Nanobody design against a DUF2470 domain-containing protein from Actinomycetota

Target sequence: MSNPFAPEVIEAITHHMNTDHIADTLVICQGAGGRPDAEDARMTGFDATGADFAVTAAGVESAVRIAWARPLSERAEVRPEIVRLYKSSVGE

Starting nanobody, numbered sequentially along the chain: QVQLQESGGGLVQPGGSLRLSCAASGFDFDLYTIGWFRQAPGKEREFVAASYVFGGRTNYADSVKGRFTISTDNAKNTVYLQMNSLNSGDTAVYYCAALPWDSSGPDSASSYEYWGQGTQVTVSS

Co-folded model of the target and the binder:
């Protein structure tokens, strides 16, 4: 199944998370990502069904995948989903 | 439909304090960075402070660090700017503005999509 998002969209959102939202990305991986042991995290991409992250714990990097609540096809849908993942991770 | 409305401006003595409010309607406040800018007569608008809605992080211009505090009340879709230790250099029209959280340049006025009408702050002896 092809990714519905253009590479430029994936790169823009991923870069934004990894520069302006580094701490938020870690929180998402610790909560929604099921890795409370994570010490560092970055977003590596996303597609219609979820987002991909790299997390570091005790000096070891591993992949984490977090599913969207439903399949997405447009950039406008990704922004609210990232906020939802964050809020669920902090208990809002 | 989208609206930002500043309030709380006024006349204050040097060393005094003032609290500005920015009420937002017509969009989901959680999806936007809210910035404060100011413009003194004959000058360009300058960045004052920004609040990232999710994450609670803030950024301040060097000229206001330690004196101004930005905060939010998400239930009321409102951003506040607490201004302490005011001096004559703080005299300006203060604007709030909104930028989608996934956009660059939260300290650049040209990046912001929505603007309030402004509230005057005057610091005079």
């Amino acid at each position: 199944m092809s990714n519905p998002f253009a590479p430029e969209v994936i790169e823009a959102i991923t870069h934004h998370m990894n520069t302006d939202h580094i701490a938020d990305t870690l929180v998402i991986c610790q909560g929604a990502g099921g890795r409370p042991d994570a010490e560092d995290a970055r977003m590596t991409g996303f597609d219609a069904t979820g987002a991909d992250f790299a997390v570091t714990a005790a000096g070891v990097e591993s992949a984490v995948r977090i599913a969207w609540a439903r399949p997405l096809s447009e950039r406008a849908e990704v922004r609210p989903e990232i906020v939802r993942l964050y809020k669920s991770s902090v208990g809002e | 439909q989208v609206q930002l409305q500043e309030s709380g401006g006024g006349l204050v003595q040097p060393g005094g304090s003032l609290r500005l409010s920015c009420a937002a309607s017509g969009f989901d406040f959680d999806l936007y960075t809210i910035g404060w800018f100011r413009q003194a007569p004959g000058k360009e608008r300058e960045f004052v402070a920004a609040s990232y809605v999710f994450g609670g992080r803030t950024n301040y211009a060097d000229s206001v660090k330690g004196r101004f505090t930005i905060s939010t009340d998400n239930a009321k879709n409102t951003v506040y700017l607490q201004m302490n230790s005011l001096n004559s250099g703080d005299t300006a029209v203060y604007y709030c503005a909104a930028l989608p959280w996934d956009s660059s340049g939260p300290d650049s006025a040209s990046s912001y999509e929505y603007w309030g009408q402004g509230t005057q702050v005057t610091v005079s002896s």

All structures and effects on binding described here were computed, and none was measured.

Mutant 1. The replacement p.Gly55Thr added a side chain in the binder's CDR2. The starting design had no reliable placement on the target, so Gly55 had no contacts to assign. Predicted binding improved greatly, and this mutant became the running best. The binder now docked convincingly, with Thr55 against target Asp24 and Tyr86. Threonine may have helped by offering a small, partly polar surface to these residues and by restraining a loop that glycine left flexible.

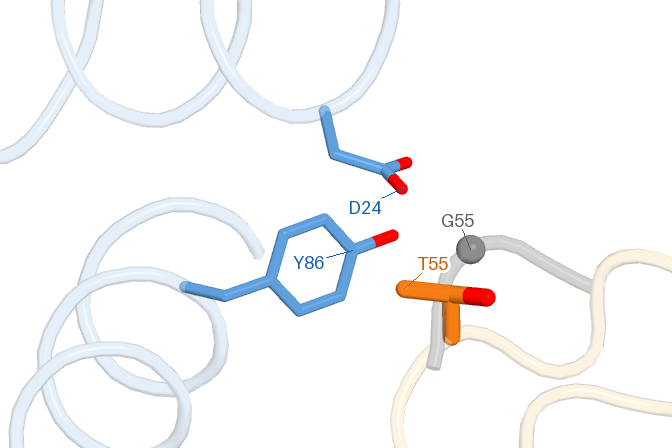
The p.Gly55Thr site with target Asp24 and Tyr86; in close-ups the old side chain is gray, the new one orange and target residues blue. Here and below, any dashes link polar atoms that lie close in one sampled model; the text follows the consensus of the predictions, so the two can differ.

Mutant 2. In p.Leu31Pro + p.Asp102Ser, the original CDR1 leucine had rested on target Arg79, Pro80 and Val83. Asp102, in CDR3, had formed salt bridges with target Arg75 and Arg79, lain against Arg79 and hydrogen-bonded to Arg75 through its backbone. The variant was predicted to bind much less strongly than the running best. No trustworthy complex emerged. Hydrophobic packing and a complementary charge were altered together, so either loss could have been responsible.

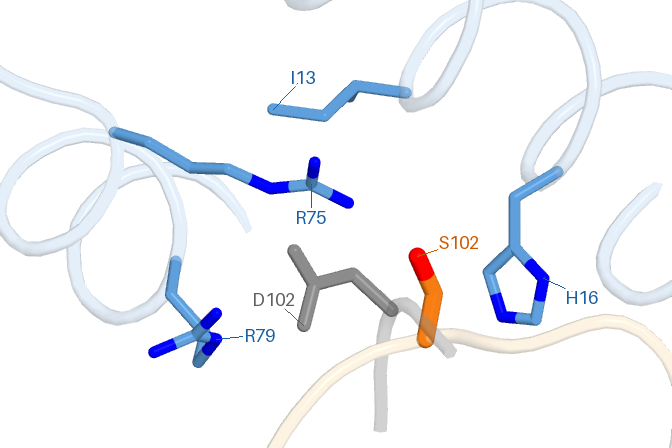
The p.Asp102Ser replacement laid onto the earlier design's pose, with target Ile13, His16, Arg75 and Arg79.

Mutant 3. The pair p.Leu31Pro + p.Ser103Gly changed the leucine lying on target Arg79, Pro80 and Val83, along with a CDR3 serine that only grazed target His16. The prediction was a large regression from the running best. The binder had no dependable placement even with Asp102 intact. Proline may have covered the hydrophobic patch poorly or distorted CDR1, though glycine could also have loosened CDR3.

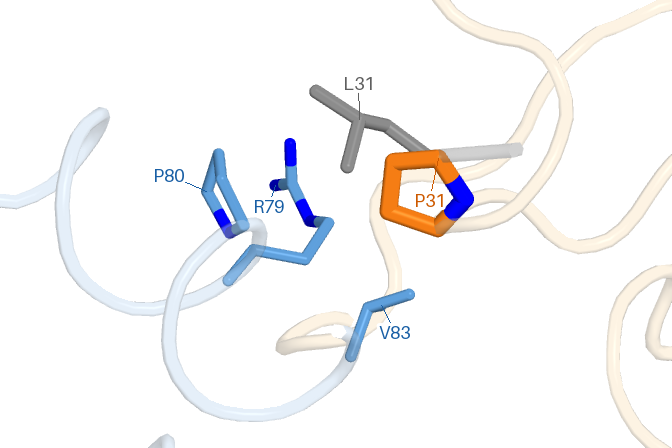
The p.Leu31Pro site with target Arg79, Pro80 and Val83.

Mutant 4. Next came p.Thr55Val, at the binder threonine that sat against target Asp24 and Tyr86. Modelled binding worsened sharply relative to the running best, and the docking became uncertain. Valine has nearly the shape of threonine but carries a methyl in place of the hydroxyl. Polarity beside the target's aspartate therefore seemed to matter, although Thr55 had shown no specific hydrogen bond.

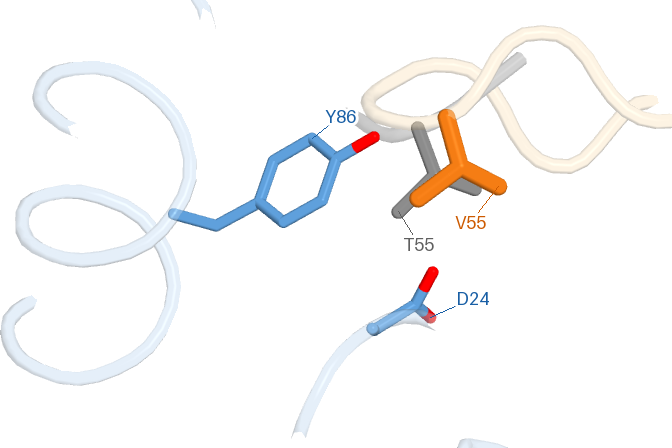
The p.Thr55Val site with target Asp24 and Tyr86.

Mutant 5. With p.Asp102Tyr + p.Ser103Met, larger residues replaced the binder aspartate paired with target Arg75 and Arg79 and the serine at the edge of target His16. Predicted binding deteriorated greatly against the running best. No credible pose remained. Losing the negative charge beside the arginines was a plausible cause, but the added bulk at either position could have contributed.

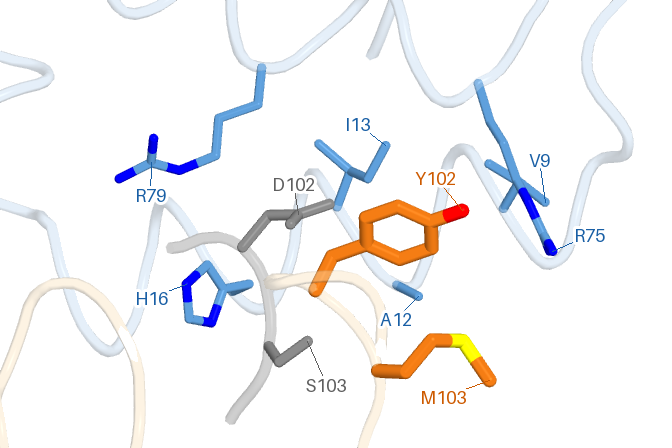
The p.Asp102Tyr + p.Ser103Met sites with target Val9, Ala12, Ile13, His16, Arg75 and Arg79.

Mutant 6. The replacements p.Tyr52Val + p.Ser104Asp involved a CDR2 tyrosine that leaned on target His21 and a CDR3 serine that brushed target His16 and Asp20. This variant was predicted to bind more strongly, and it became the running best with both replacements. Val52 still reached His21, suggesting that the contact did not require an aromatic ring. Asp104 hydrogen-bonded to His16 but brought a like charge close to Asp20. The new bond may have outweighed that repulsion, though the gain could not be assigned to either replacement alone.

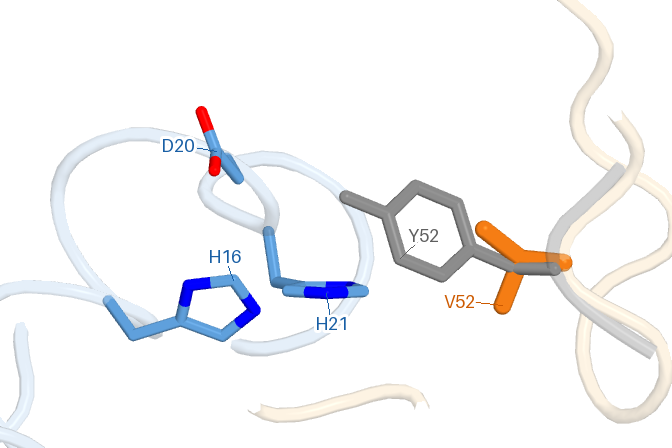
The p.Tyr52Val site with target His16, Asp20 and His21.

Mutant 7. The replacement p.Phe54Tyr added a hydroxyl to the CDR2 ring that lay on target Val83 and Tyr86. The computed result was a regression from the running best. Tyr54 kept those contacts and also touched and hydrogen-bonded to target Asp24, while binder Asp102 gained a backbone hydrogen bond to target His16. However, binder Thr55 lost contact with Asp24, and binder Trp101 lost both its packing and its backbone hydrogen bond with His16. The hydroxyl apparently shifted the binder at a cost greater than the new bonds repaid.

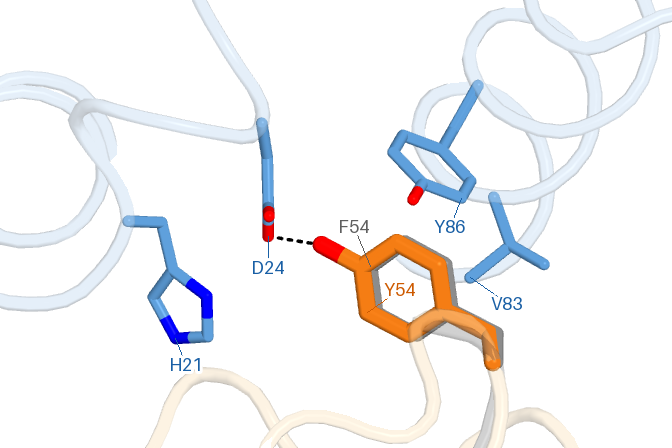
The p.Phe54Tyr site with target His21, Asp24, Val83 and Tyr86.

Mutant 8. In p.Asp102Asn, an amide replaced the binder carboxylate that formed salt bridges with target Arg75 and Arg79. Predicted binding fell far below that of the running best, and the complex could not be modelled with confidence. Asparagine preserves aspartate's size and can still hydrogen-bond, so the result pointed to a need for the negative charge.

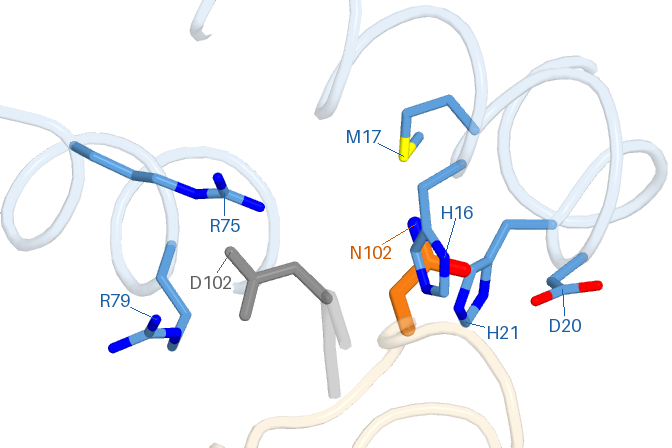
The p.Asp102Asn replacement laid onto the earlier design's pose, with target His16, Met17, Asp20, His21, Arg75 and Arg79.

Mutant 9. The replacement p.Phe54Leu put an aliphatic side chain where the binder's ring had met target Val83 and Tyr86. Binding was predicted to deteriorate severely from the running best. The binder no longer settled in a reliable position. Hydrophobicity alone seemed insufficient: tyrosine had at least retained these contacts, suggesting that a broad, flat ring suited this surface.

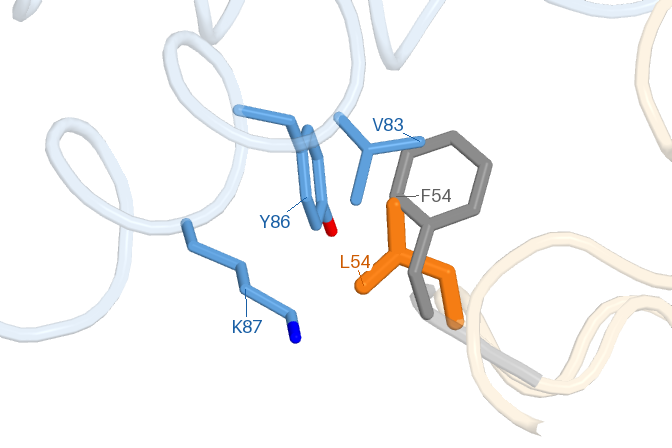
The p.Phe54Leu site with target Val83, Tyr86 and Lys87.

Mutant 10. The replacement p.Asp30Glu lengthened a CDR1 acid that lay against target Lys87 and formed a salt bridge with it. The variant was expected to bind about as strongly as the running best, and it was not carried forward. Glu30 retained the salt bridge without the packing, while the contacts of binder Val52 with target His21 and binder Thr55 with target Asp24 lapsed. The flexible lysine could presumably accommodate either length of acid.

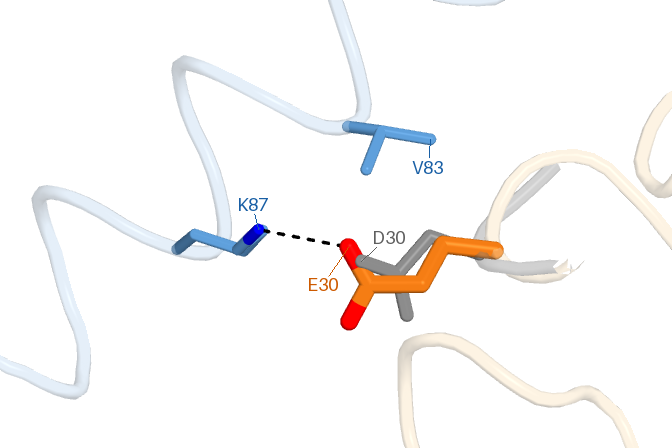
The p.Asp30Glu site with target Val83 and Lys87.

Mutant 11. The pair p.Leu31Gly + p.Phe54Val shrank the binder leucine on target Arg79, Pro80 and Val83 and the phenylalanine on target Val83 and Tyr86. This was a large predicted regression from the running best. No well-defined complex was obtained. Both replacements removed hydrophobic cover around Val83, but since losing the ring had been enough in mutant 9, the share of Gly31 remained unknown.

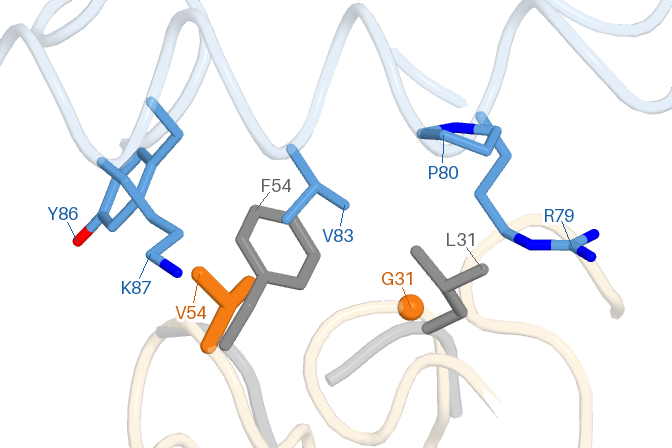
The p.Leu31Gly + p.Phe54Val sites with target Arg79, Pro80, Val83, Tyr86 and Lys87.

Mutant 12. With p.Asp102Glu, the binder acid paired with target Arg75 and Arg79 kept its charge and grew by a methylene. Computed binding worsened greatly compared with the running best, and the pose was no longer dependable. Charge was evidently not enough. Unlike position 30, this site seemed to need the carboxylate at aspartate's particular distance from the backbone.

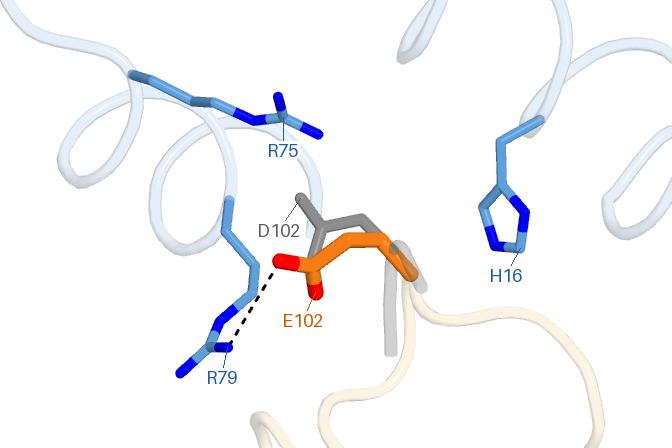
The p.Asp102Glu site with target His16, Arg75 and Arg79.

Mutant 13. The replacement p.Asp102Tyr was tested alone, again at the binder aspartate bridging target Arg75 and Arg79. Predicted binding deteriorated markedly from the running best. The binder found no convincing placement. Aromatic rings can stack against arginine, but here a large neutral ring apparently could not stand in for a short acid. This replacement could thus have sufficed to explain mutant 5.

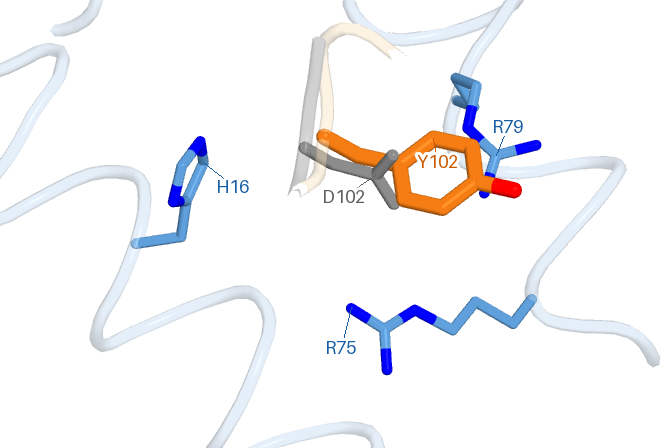
The p.Asp102Tyr replacement laid onto the earlier design's pose, with target His16, Arg75 and Arg79.

Mutant 14. In p.Asp30Ser + p.Asp102Ser, serines replaced the binder acids that paired with target Lys87 and with target Arg75 and Arg79, respectively. The variant was predicted to bind far less strongly than the running best. Its docking was unresolved. The sensitivity of position 102 could account for this, so the mutant did not establish whether position 30 needed its charge.

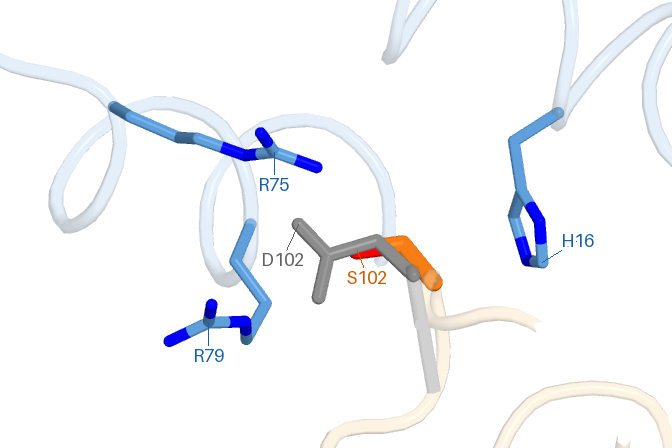
The p.Asp102Ser replacement laid onto the earlier design's pose, with target His16, Arg75 and Arg79.

Mutant 15. The replacement p.Ser103Tyr enlarged the CDR3 residue that had made only glancing contact with target His16. The prediction was a large improvement on the running best, and this mutant took its place. Tyr103 lay against target Arg75, while binder Asp102 kept its salt bridges. The ring likely supplied a broad surface for the arginine, adding packing beside the charge pairing at a position that had contributed little.

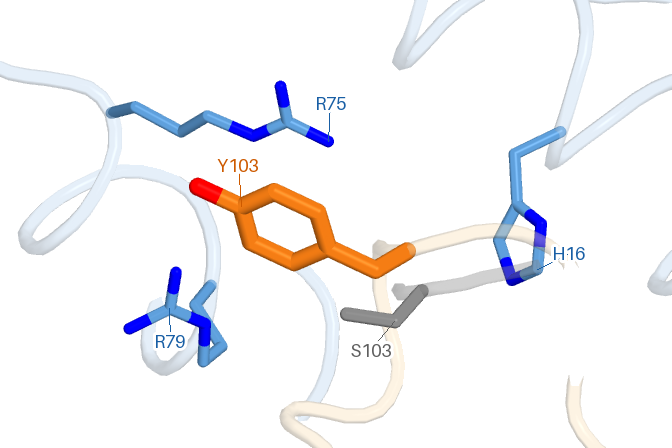
The p.Ser103Tyr site with target His16, Arg75 and Arg79.

Mutant 16. The pair p.Tyr103Arg + p.Asp104Thr replaced the binder ring on target Arg75 and the aspartate that hydrogen-bonded to target His16 near target Asp20. Modelled binding worsened greatly relative to the running best. Arg103 placed a positive charge close to target Arg75 and Arg79, and Thr104 only skimmed His16 and Asp20. Repulsion, lost ring packing and the missing hydrogen bond may all have contributed, and relieving the like-charge approach to Asp20 did not compensate.

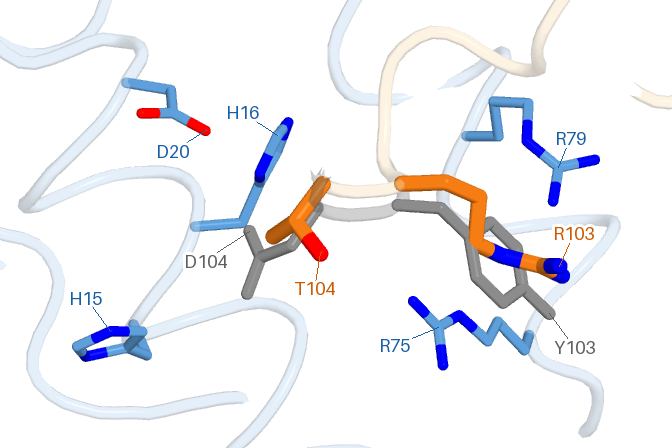
The p.Tyr103Arg + p.Asp104Thr sites with target His15, His16, Asp20, Arg75 and Arg79.

The best design overall was mutant 15, carrying p.Tyr52Val + p.Gly55Thr + p.Ser103Tyr + p.Ser104Asp. It had a confidently modelled interface and was predicted to bind far better than the starting nanobody.

Final sequence: QVQLQESGGGLVQPGGSLRLSCAASGFDFDLYTIGWFRQAPGKEREFVAASVVFTGRTNYADSVKGRFTISTDNAKNTVYLQMNSLNSGDTAVYYCAALPWDYDGPDSASSYEYWGQGTQVTVSS

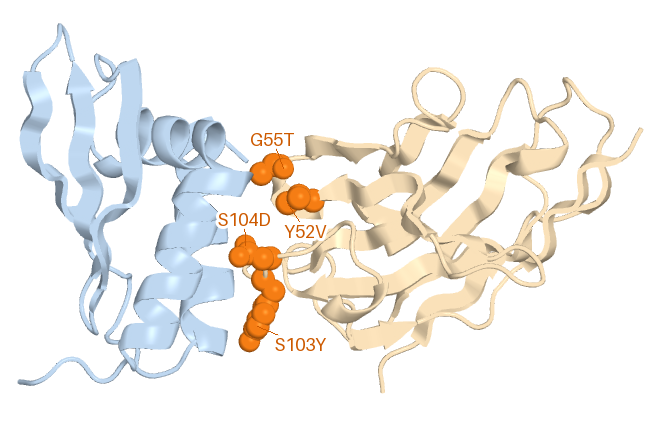
The whole final complex, with the target pale blue, the binder pale orange and side chains that differ from the start as orange spheres.

On this helical site, the predictions favored a short acid at binder position 102, paired with target Arg75 and Arg79, and a neighboring tyrosine at 103 against Arg75. Binder Trp101 lay among target His16, Met17, His21, Arg79, Ile82 and Val83, binder Pro100 touched target Arg79, and binder Arg57 paired with target Asp24. These binder residues were never varied, so their importance was inferred only from the model.

Around target Val83 and Tyr86, the predictions favored phenylalanine at binder position 54 and the small, polar threonine at 55. Leucine at 31 covered the adjoining patch, though it was never replaced alone. Either acid at 30 served target Lys87. Valine at 52 and aspartate at 104, facing target His21 and His16 respectively, were favored as a pair.

The changes to avoid, by these predictions, were neutralizing or lengthening Asp102, removing or hydroxylating the ring at 54, and using glycine or valine at 55. Less certainly, the same went for shrinking Leu31 or placing a positive charge at 103 beside the target's arginines.